# Fitting a minibinder to a Penicillium GCR1-like domain protein

This site poses a problem of mixed chemistry. An exposed phenylalanine lies among alanines, prolines and a leucine, while glutamines, aspartates and open stretches of backbone surround them. A binder has to cover the nonpolar surface without stripping water from polar groups and leaving them unpartnered.

The target is a transcription activator GCR1-like domain-containing protein from Penicillium, possibly just one domain of it: MFVSLPPPDDPPADPPISPPQHPNKHLRKLGAPCSADLPITAAFGFIAQQRGWKQGSKTWKRNWNACMNDEYDRLIGYRAANLATWQELCAKVGLNNSFKSINQCKKALALVHINLVDLLDCWDSDYTPTRFKSKKALAAYTEEKHKFFGRDIAKQDKVLRVLLRKLL

The starting design is a 68-residue minibinder: SYAESEDILFSLAQIAVDIYKSGNKEKAEKIAELIADYAKKNGLDPRYDPSFMKKYISAFAEHELEKQ

Structure prediction before any mutation:
Amino acid sequence: MFVSLPPPDDPPADPPISPPQHPNKHLRKLGAPCSADLPITAAFGFIAQQRGWKQGSKTWKRNWNACMNDEYDRLIGYRAANLATWQELCAKVGLNNSFKSINQCKKALALVHINLVDLLDCWDSDYTPTRFKSKKALAAYTEEKHKFFGRDIAKQDKVLRVLLRKLL
Amino acid sequence: SYAESEDILFSLAQIAVDIYKSGNKEKAEKIAELIADYAKKNGLDPRYDPSFMKKYISAFAEHELEKQ
């Protein structure tokens, strides 16, 4: 049984008449339309093209990382202490979602090679991110597709440390 | 390269968005189908199918029209 997590912030009960806003804070600031069905990579790719940001440029990388960090915080970030969150994470990567402890979830997740951006991008869909055979295969994919995620070690929670495959 | 193919896809999507905004939604949806075919042929994200591209284009077009 999954615990349904509330959205990070609720709008006022009667918001003014306006177009719906994208739930991702950075994409909202960039003017992306609200759609639960649009992966954040697709919304970002469109915005980047409109703005003339070349993939891999300094401006592209800064905005990309801001979007991905905001998405992580929206979907996972503040809930890292809850077993239900770890079980949901296991389910999202195609693992057993009934582990009895966070430590069991961590051990299982540590053996899986997936791209964190793909995980965030697939979160609200029926798609499961690709599981790679090795760290080397994952690294090659991440480089080829430019699907990097970066966050200072000091700001990483326990979930993020496992997903980035960095231990204490 | 993957990056170049993806950039071309989003450039084509902008063209379809502009056509949609001009009032020719039927033509924009036909182009959405061609964009989805382009994505498949170039090994881009498999989620970029015709239904997705139509939704993508309409979402951006409607959003941009409301900002005007």

Every structure and every effect on binding described here is computed rather than measured. Each variant is made from the running best and compared with it, beginning with the starting design. The binder meets the site with helix 1, helix 3 and the loop preceding helix 3. Target residues are always labelled as such, and all others belong to the binder.

## The loop and the edges of the interface

The binder carrying R47→V is predicted to fall far short of the running best. From the loop, R47 rests against target P39 and Y127, forms a salt bridge with target D121 and hydrogen-bonds to that residue's backbone. Valine is short, uncharged and unable to donate a side-chain hydrogen bond. With it, no reliable bound arrangement emerges, which suggests that arginine's reach and polar tip help to position the binder.

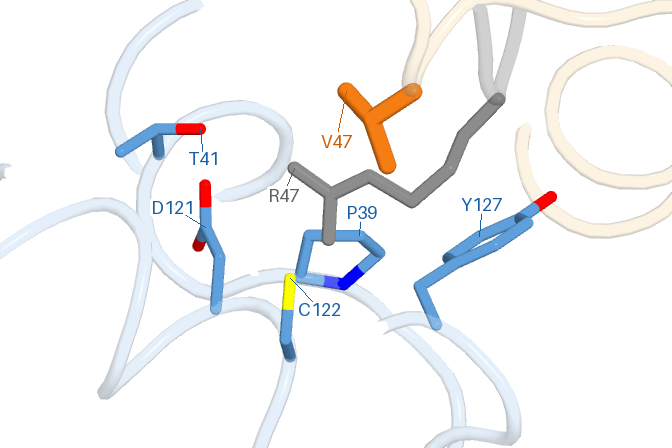
R47→V is shown near target P39, D121 and Y127, with the old side chain gray, the new one orange and the target's residues blue. Only one of the repeated predictions is pictured each time, with dashes for its possible hydrogen bonds; the description keeps to bonds found in a majority of the models.

If E64→G were made, binding would probably be compromised. E64, on helix 3, hydrogen-bonds to target Q50, whereas glycine only grazes target G31 and P33. Elsewhere, L65 gains contact with target I47 and Q50, and R47 with target D121, but A13 leaves target F46 and H63 loses its hold on target G31 and A32. Both the missing hydrogen bonds and glycine's tendency to loosen helices could contribute.

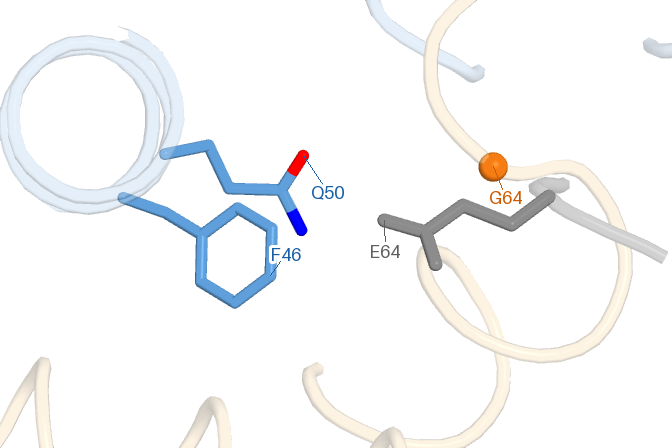
E64→G is shown beside target F46 and Q50.

In the Y2→R variant, the modelled association is far weaker than in the running best. Y2, at the start of helix 1, lies against target K145, and the arginine variant cannot be placed with confidence. An aromatic ring is a good partner for lysine's hydrocarbon stem, while arginine may bring one positive charge too close to another.

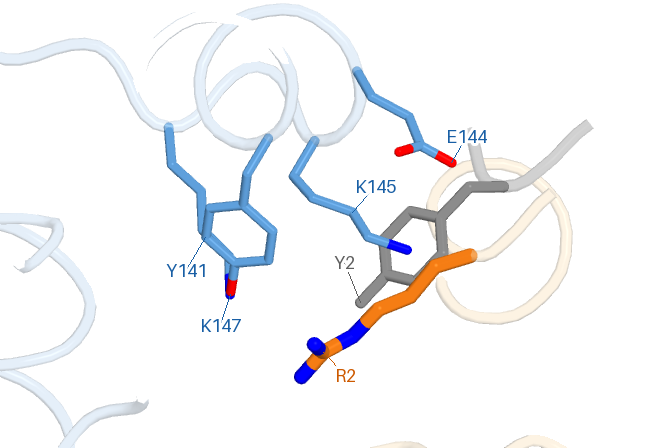
Y2→R is shown with target Y141, E144, K145 and K147.

For the Y48→V variant, we'd expect much weaker binding than the running best's. The loop residue Y48 covers target A42, and with valine there the complex has no dependable geometry. Alanine projects very little from a surface, so its partner probably has to supply the reach that valine lacks.

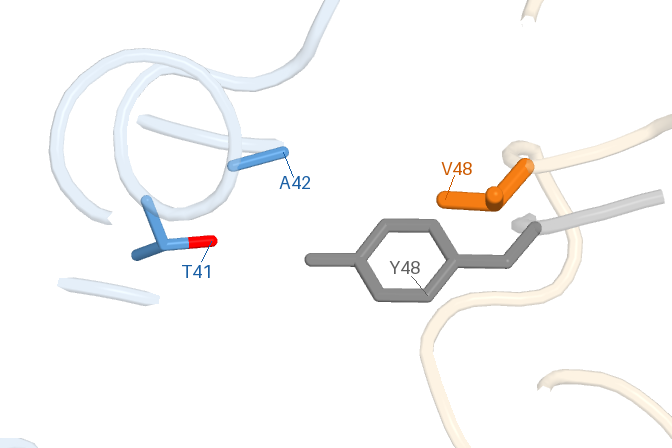
Y48→V is shown next to target T41 and A42.

Carrying Y48→W, the computed complex appears less stable than the running best. Tryptophan still covers target A42, but Q14 slips off target F46, and H63 shifts its packing from target A32 to target G31. A large ring seems to preserve the docking where valine does not, although the bulkier indole may disturb the fit elsewhere.

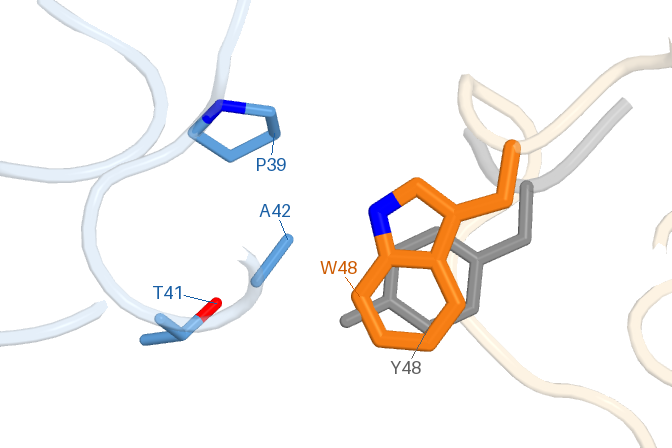
Y48→W is shown with target P39, T41 and A42.

## The central helix face and the flanking charges

Relative to the running best, F10→T is predicted to bind far worse. F10 extends from helix 1 across target A42, G45, F46 and Q49, all on one face of a helix. Having no side chain, the target's glycine leaves a hollow that a ring can occupy. Small, polar threonine presumably leaves it unfilled, and no convincing complex results.

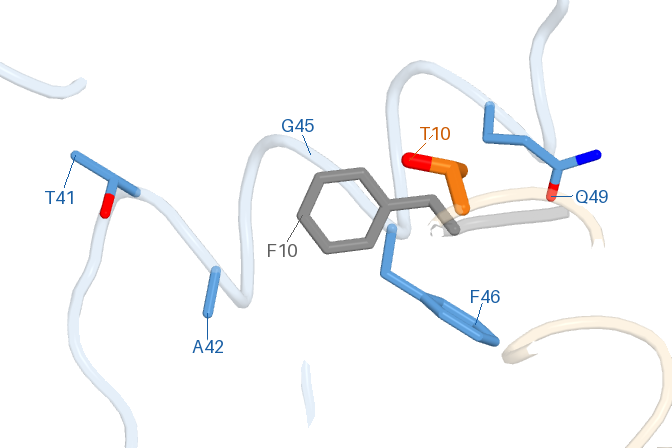
F10→T, laid onto the earlier design's pose, is shown with target A42, G45, F46 and Q49.

With K55→Q, the binder is expected to underperform the running best by a wide margin. K55, on helix 3, lies along target D37 and forms a salt bridge with it. Glutamine is polar but neutral, and the variant's placement becomes uncertain. Losing a positive charge near the aspartate is a plausible cause, though lysine's packing may matter too.

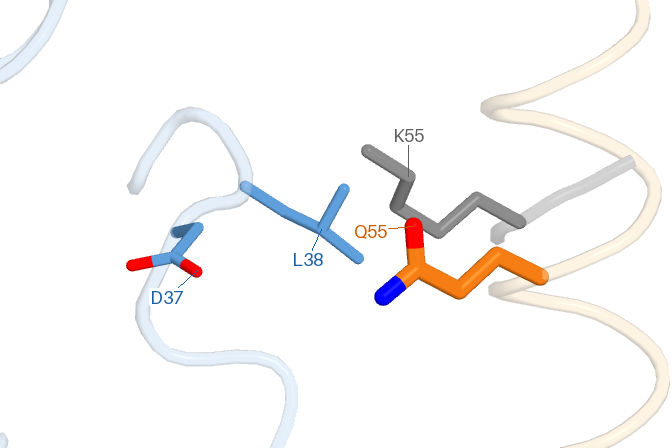
K55→Q is shown beside target D37 and L38.

If F10→I were made, predicted binding would be severely compromised. The ring's contacts around target G45 and F46 give way to an unresolved binding mode. Isoleucine is strongly hydrophobic, so greasiness alone appears insufficient here.

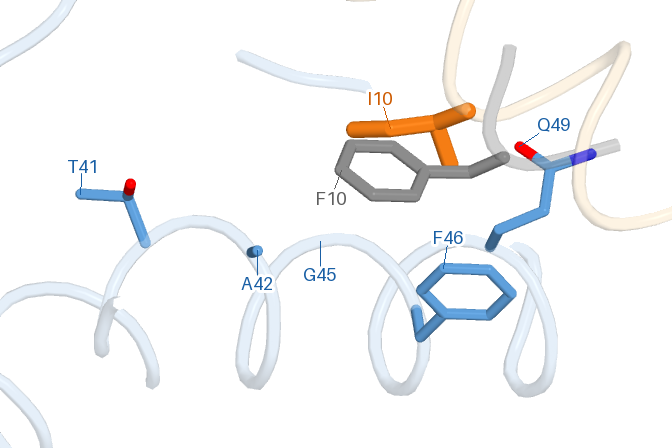
F10→I is shown against target A42, G45, F46 and Q49.

In the F10→N variant, the computed hold on the target is much weaker than in the running best. Again the binder finds no clear seat. Asparagine's amide is flat, but it is small and costly to dehydrate, which probably makes it a poor cover for target A42 and F46.

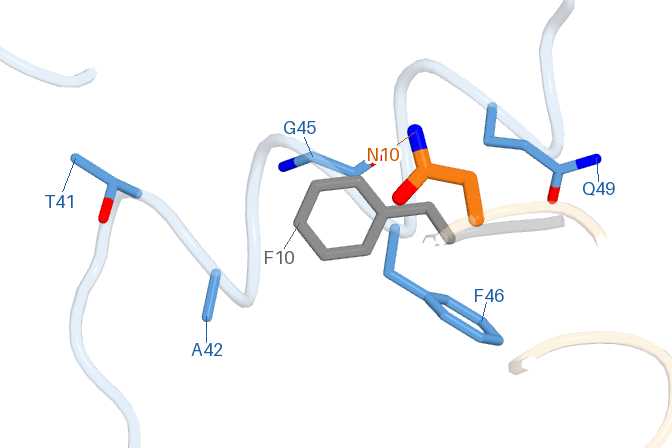
F10→N, overlaid on the earlier design's pose, is shown with target A42, G45, F46 and Q49.

For the R47→A variant, we'd expect binding far below the running best's. A methyl group cannot reproduce arginine's bonds to target D121 or its span across target P39 and Y127, and no trustworthy docking is found. Since alanine fares as valine does, the likely problem is the loss of arginine rather than valine's branching.

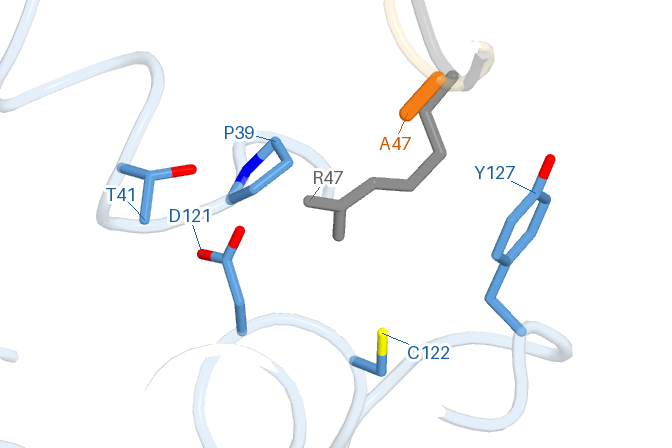
R47→A, laid onto the earlier design's pose, is shown near target P39, D121 and Y127.

Carrying F10→L, the modelled complex appears far less stable than the running best. Leucine is hydrophobic and comfortable in helices, yet it too leaves the binder without a definite position. Together with threonine, isoleucine and asparagine, it points to a need for phenylalanine's broad, flat surface over target G45.

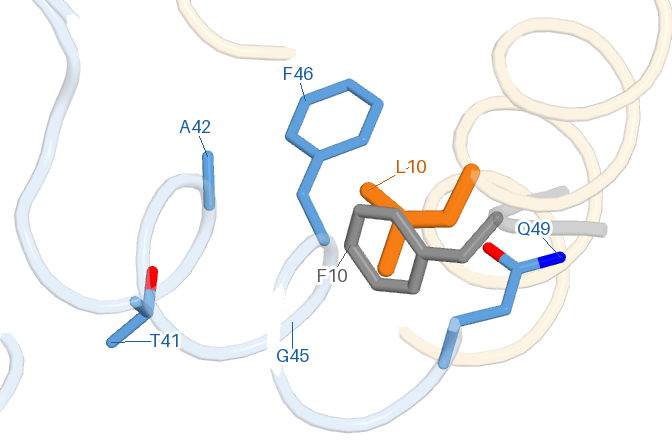
F10→L is shown facing target A42, G45, F46 and Q49.

## The outer turns of helix 3

Relative to the running best, K67→L is predicted to bind about the same. K67, near the binder's C terminus, only brushes target G31, and leucine makes no consistent contact. There seems to be little to gain or lose, and the starting design remains the running best.

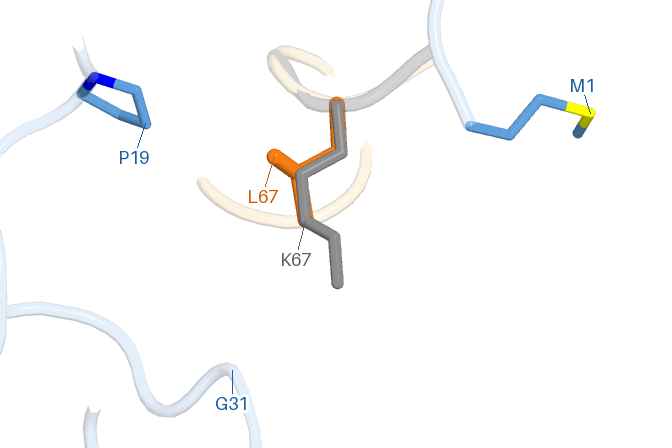
K67→L is shown with target M1, P19 and G31.

The binder carrying F60→R underperforms the running best in the prediction. F60 sits on a nonpolar patch formed by target P33, L38, A43 and F46. With arginine, the binder docks differently, and R60 hydrogen-bonds to the backbone of target A154 and Q156. The cost of burying a charge in the original patch may drive this move.

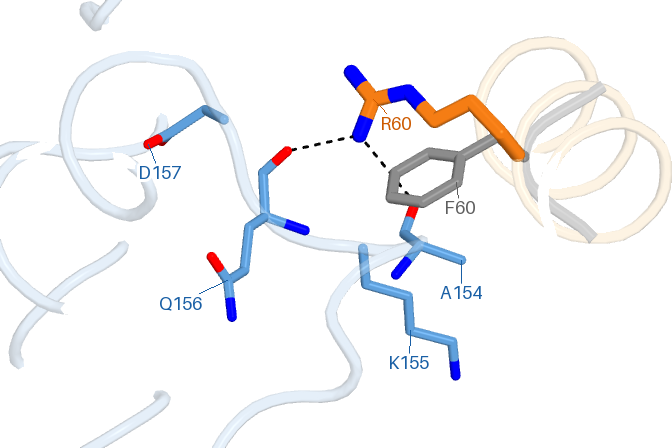
F60→R is shown near target A154 and Q156, with the old binder laid onto the new pose.

If H63→L were made, we'd expect binding to suffer greatly. H63 hydrogen-bonds to the backbone of target G31 and leans on target A32 and P33. The leucine variant has no well-defined bound state. Exposed loop backbone needs a polar partner or water, and leucine may cover it while offering neither.

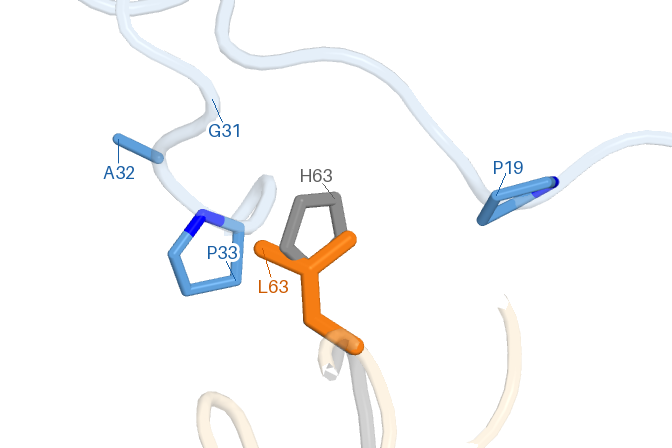
H63→L, overlaid on the earlier design's pose, is shown with target G31, A32 and P33.

## The target's glutamines and loops

In the Q14→A variant, predicted binding is stronger than in the running best. Q14, on helix 1, contacts target F46 and hydrogen-bonds to target Q50. Alanine only skims target F46, Q49 and Q50, and A13 also loses its contact with target F46. These losses do not explain the gain, though alanine's preference for helices or its smaller size might. Q14→A is carried forward.

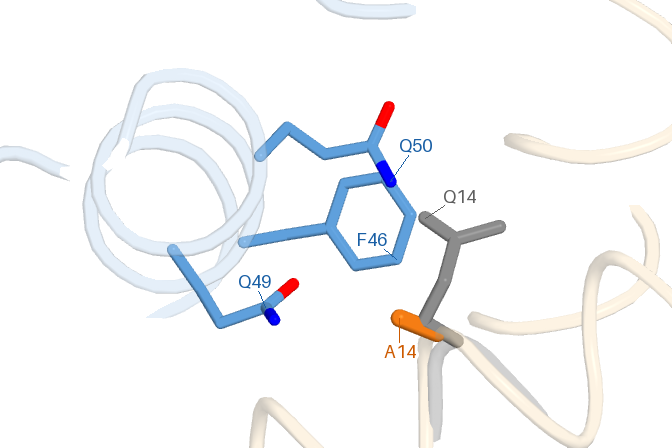
Q14→A is shown beside target F46, Q49 and Q50.

For the H63→N variant, we'd expect stronger binding than the running best's. Asparagine keeps the hydrogen bond to the backbone of target G31 and the contact with target P33, while giving up target A32. K67 now also bonds to the backbone of target G31, and A13 returns to target F46. A compact polar side chain seems to suit this target loop. K55 loses its salt bridge to target D37, so that bridge alone may not account for the K55→Q result. H63→N joins Q14→A in the running best.

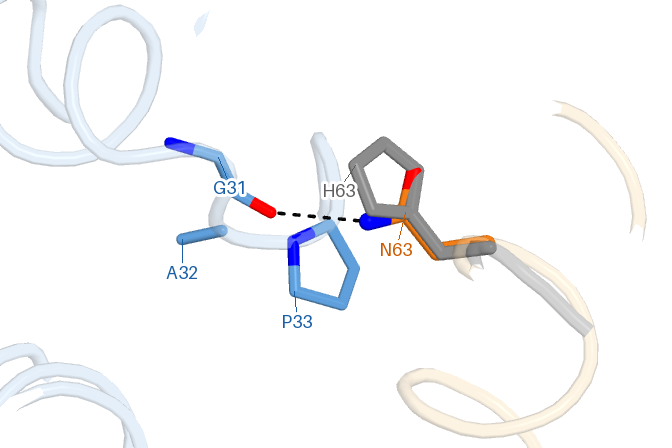
H63→N is shown against target G31, A32 and P33.

Carrying R47→L, the computed complex appears much less stable than the running best. Leucine scarcely reaches target P39 and Y127 and makes no bond to target D121. The salt bridge between K55 and target D37 returns but does not compensate. As with valine and alanine, a nonpolar side chain seems unable to replace arginine's length and charged tip.

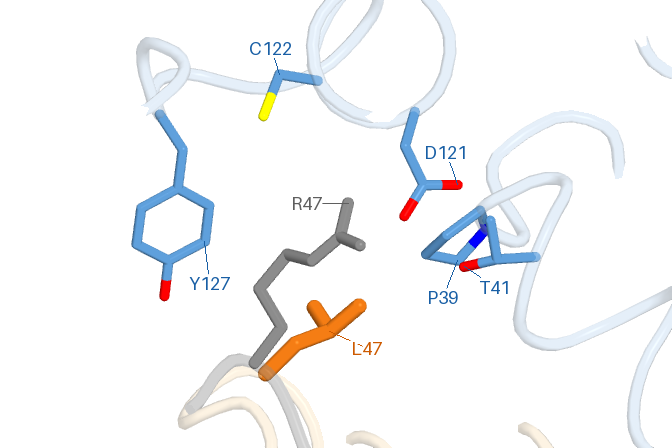
R47→L is shown with target P39, D121 and Y127.

Relative to the running best, N63→W is predicted to bind worse. Tryptophan spreads over target G31, A32 and P33 without the backbone hydrogen bond. On helix 1, A3, E6 and D7 pick up contacts with target Q55, while F10, A13 and A14 all lose target F46. The missing bond echoes the leucine variant at this position, although the loosened central packing could matter as much.

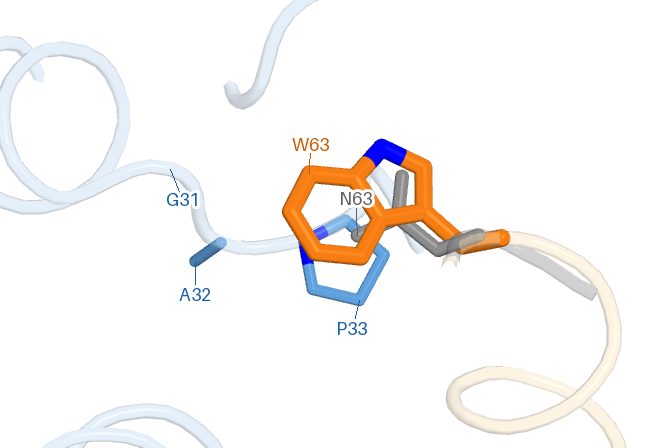
N63→W is shown alongside target G31, A32 and P33.

With D7→K, the binder is predicted to outperform the running best. Either side chain at this helix 1 position makes only glancing contact with target Q49, so local contacts offer no explanation. Elsewhere, K55 regains its salt bridge with target D37. Reversing the charge may help through longer-range electrostatics, but that is conjecture. D7→K is kept.

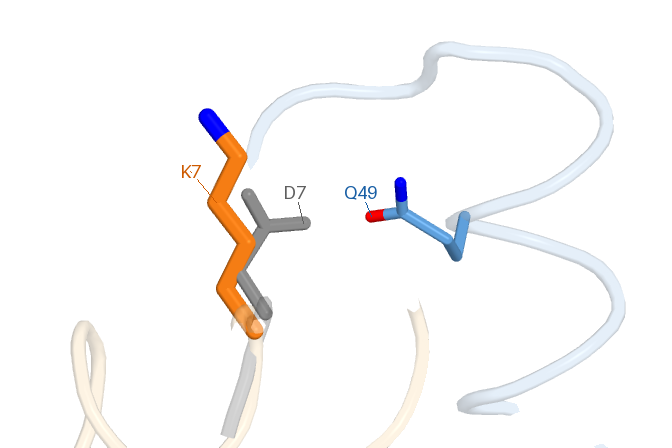
D7→K is shown near target Q49.

## The interface as a whole

The best design overall combines D7→K, Q14→A and H63→N. It is predicted to bind far better than the starting design, and its modelled interface is confidently defined.

Its sequence is: SYAESEKILFSLAAIAVDIYKSGNKEKAEKIAELIADYAKKNGLDPRYDPSFMKKYISAFAENELEKQ

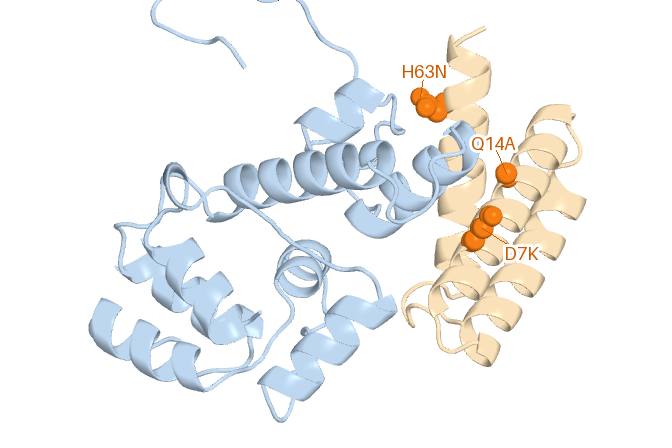
The whole final complex is shown with the target pale blue, the binder pale orange and the side chains that differ from the start as orange spheres.

The predictions favor an aromatic centre against this target. Position 10 wants phenylalanine over target G45 and F46, and F60 suits the nonpolar patch between target P33 and F46. F52 and Y56 extend that surface, though neither is tested by substitution. Farther out, tyrosine is the preferred residue among those tried at position 48, against target A42, and at position 2, against target K145.

Around this centre, the predictions favor specific polar partners: arginine at 47 for target D121, lysine at 55 near target D37, and a compact hydrogen-bonding residue such as asparagine at 63 for the backbone of target G31. They also prefer alanine at 14 and lysine at 7, for reasons the contacts leave open, while position 67 tolerates leucine in the starting design. They argue against smaller nonaromatic residues at 10, valine or tryptophan at 48, nonpolar replacements at 47 or 63, glutamine at 55, arginine at 2 or 60, and glycine at 64.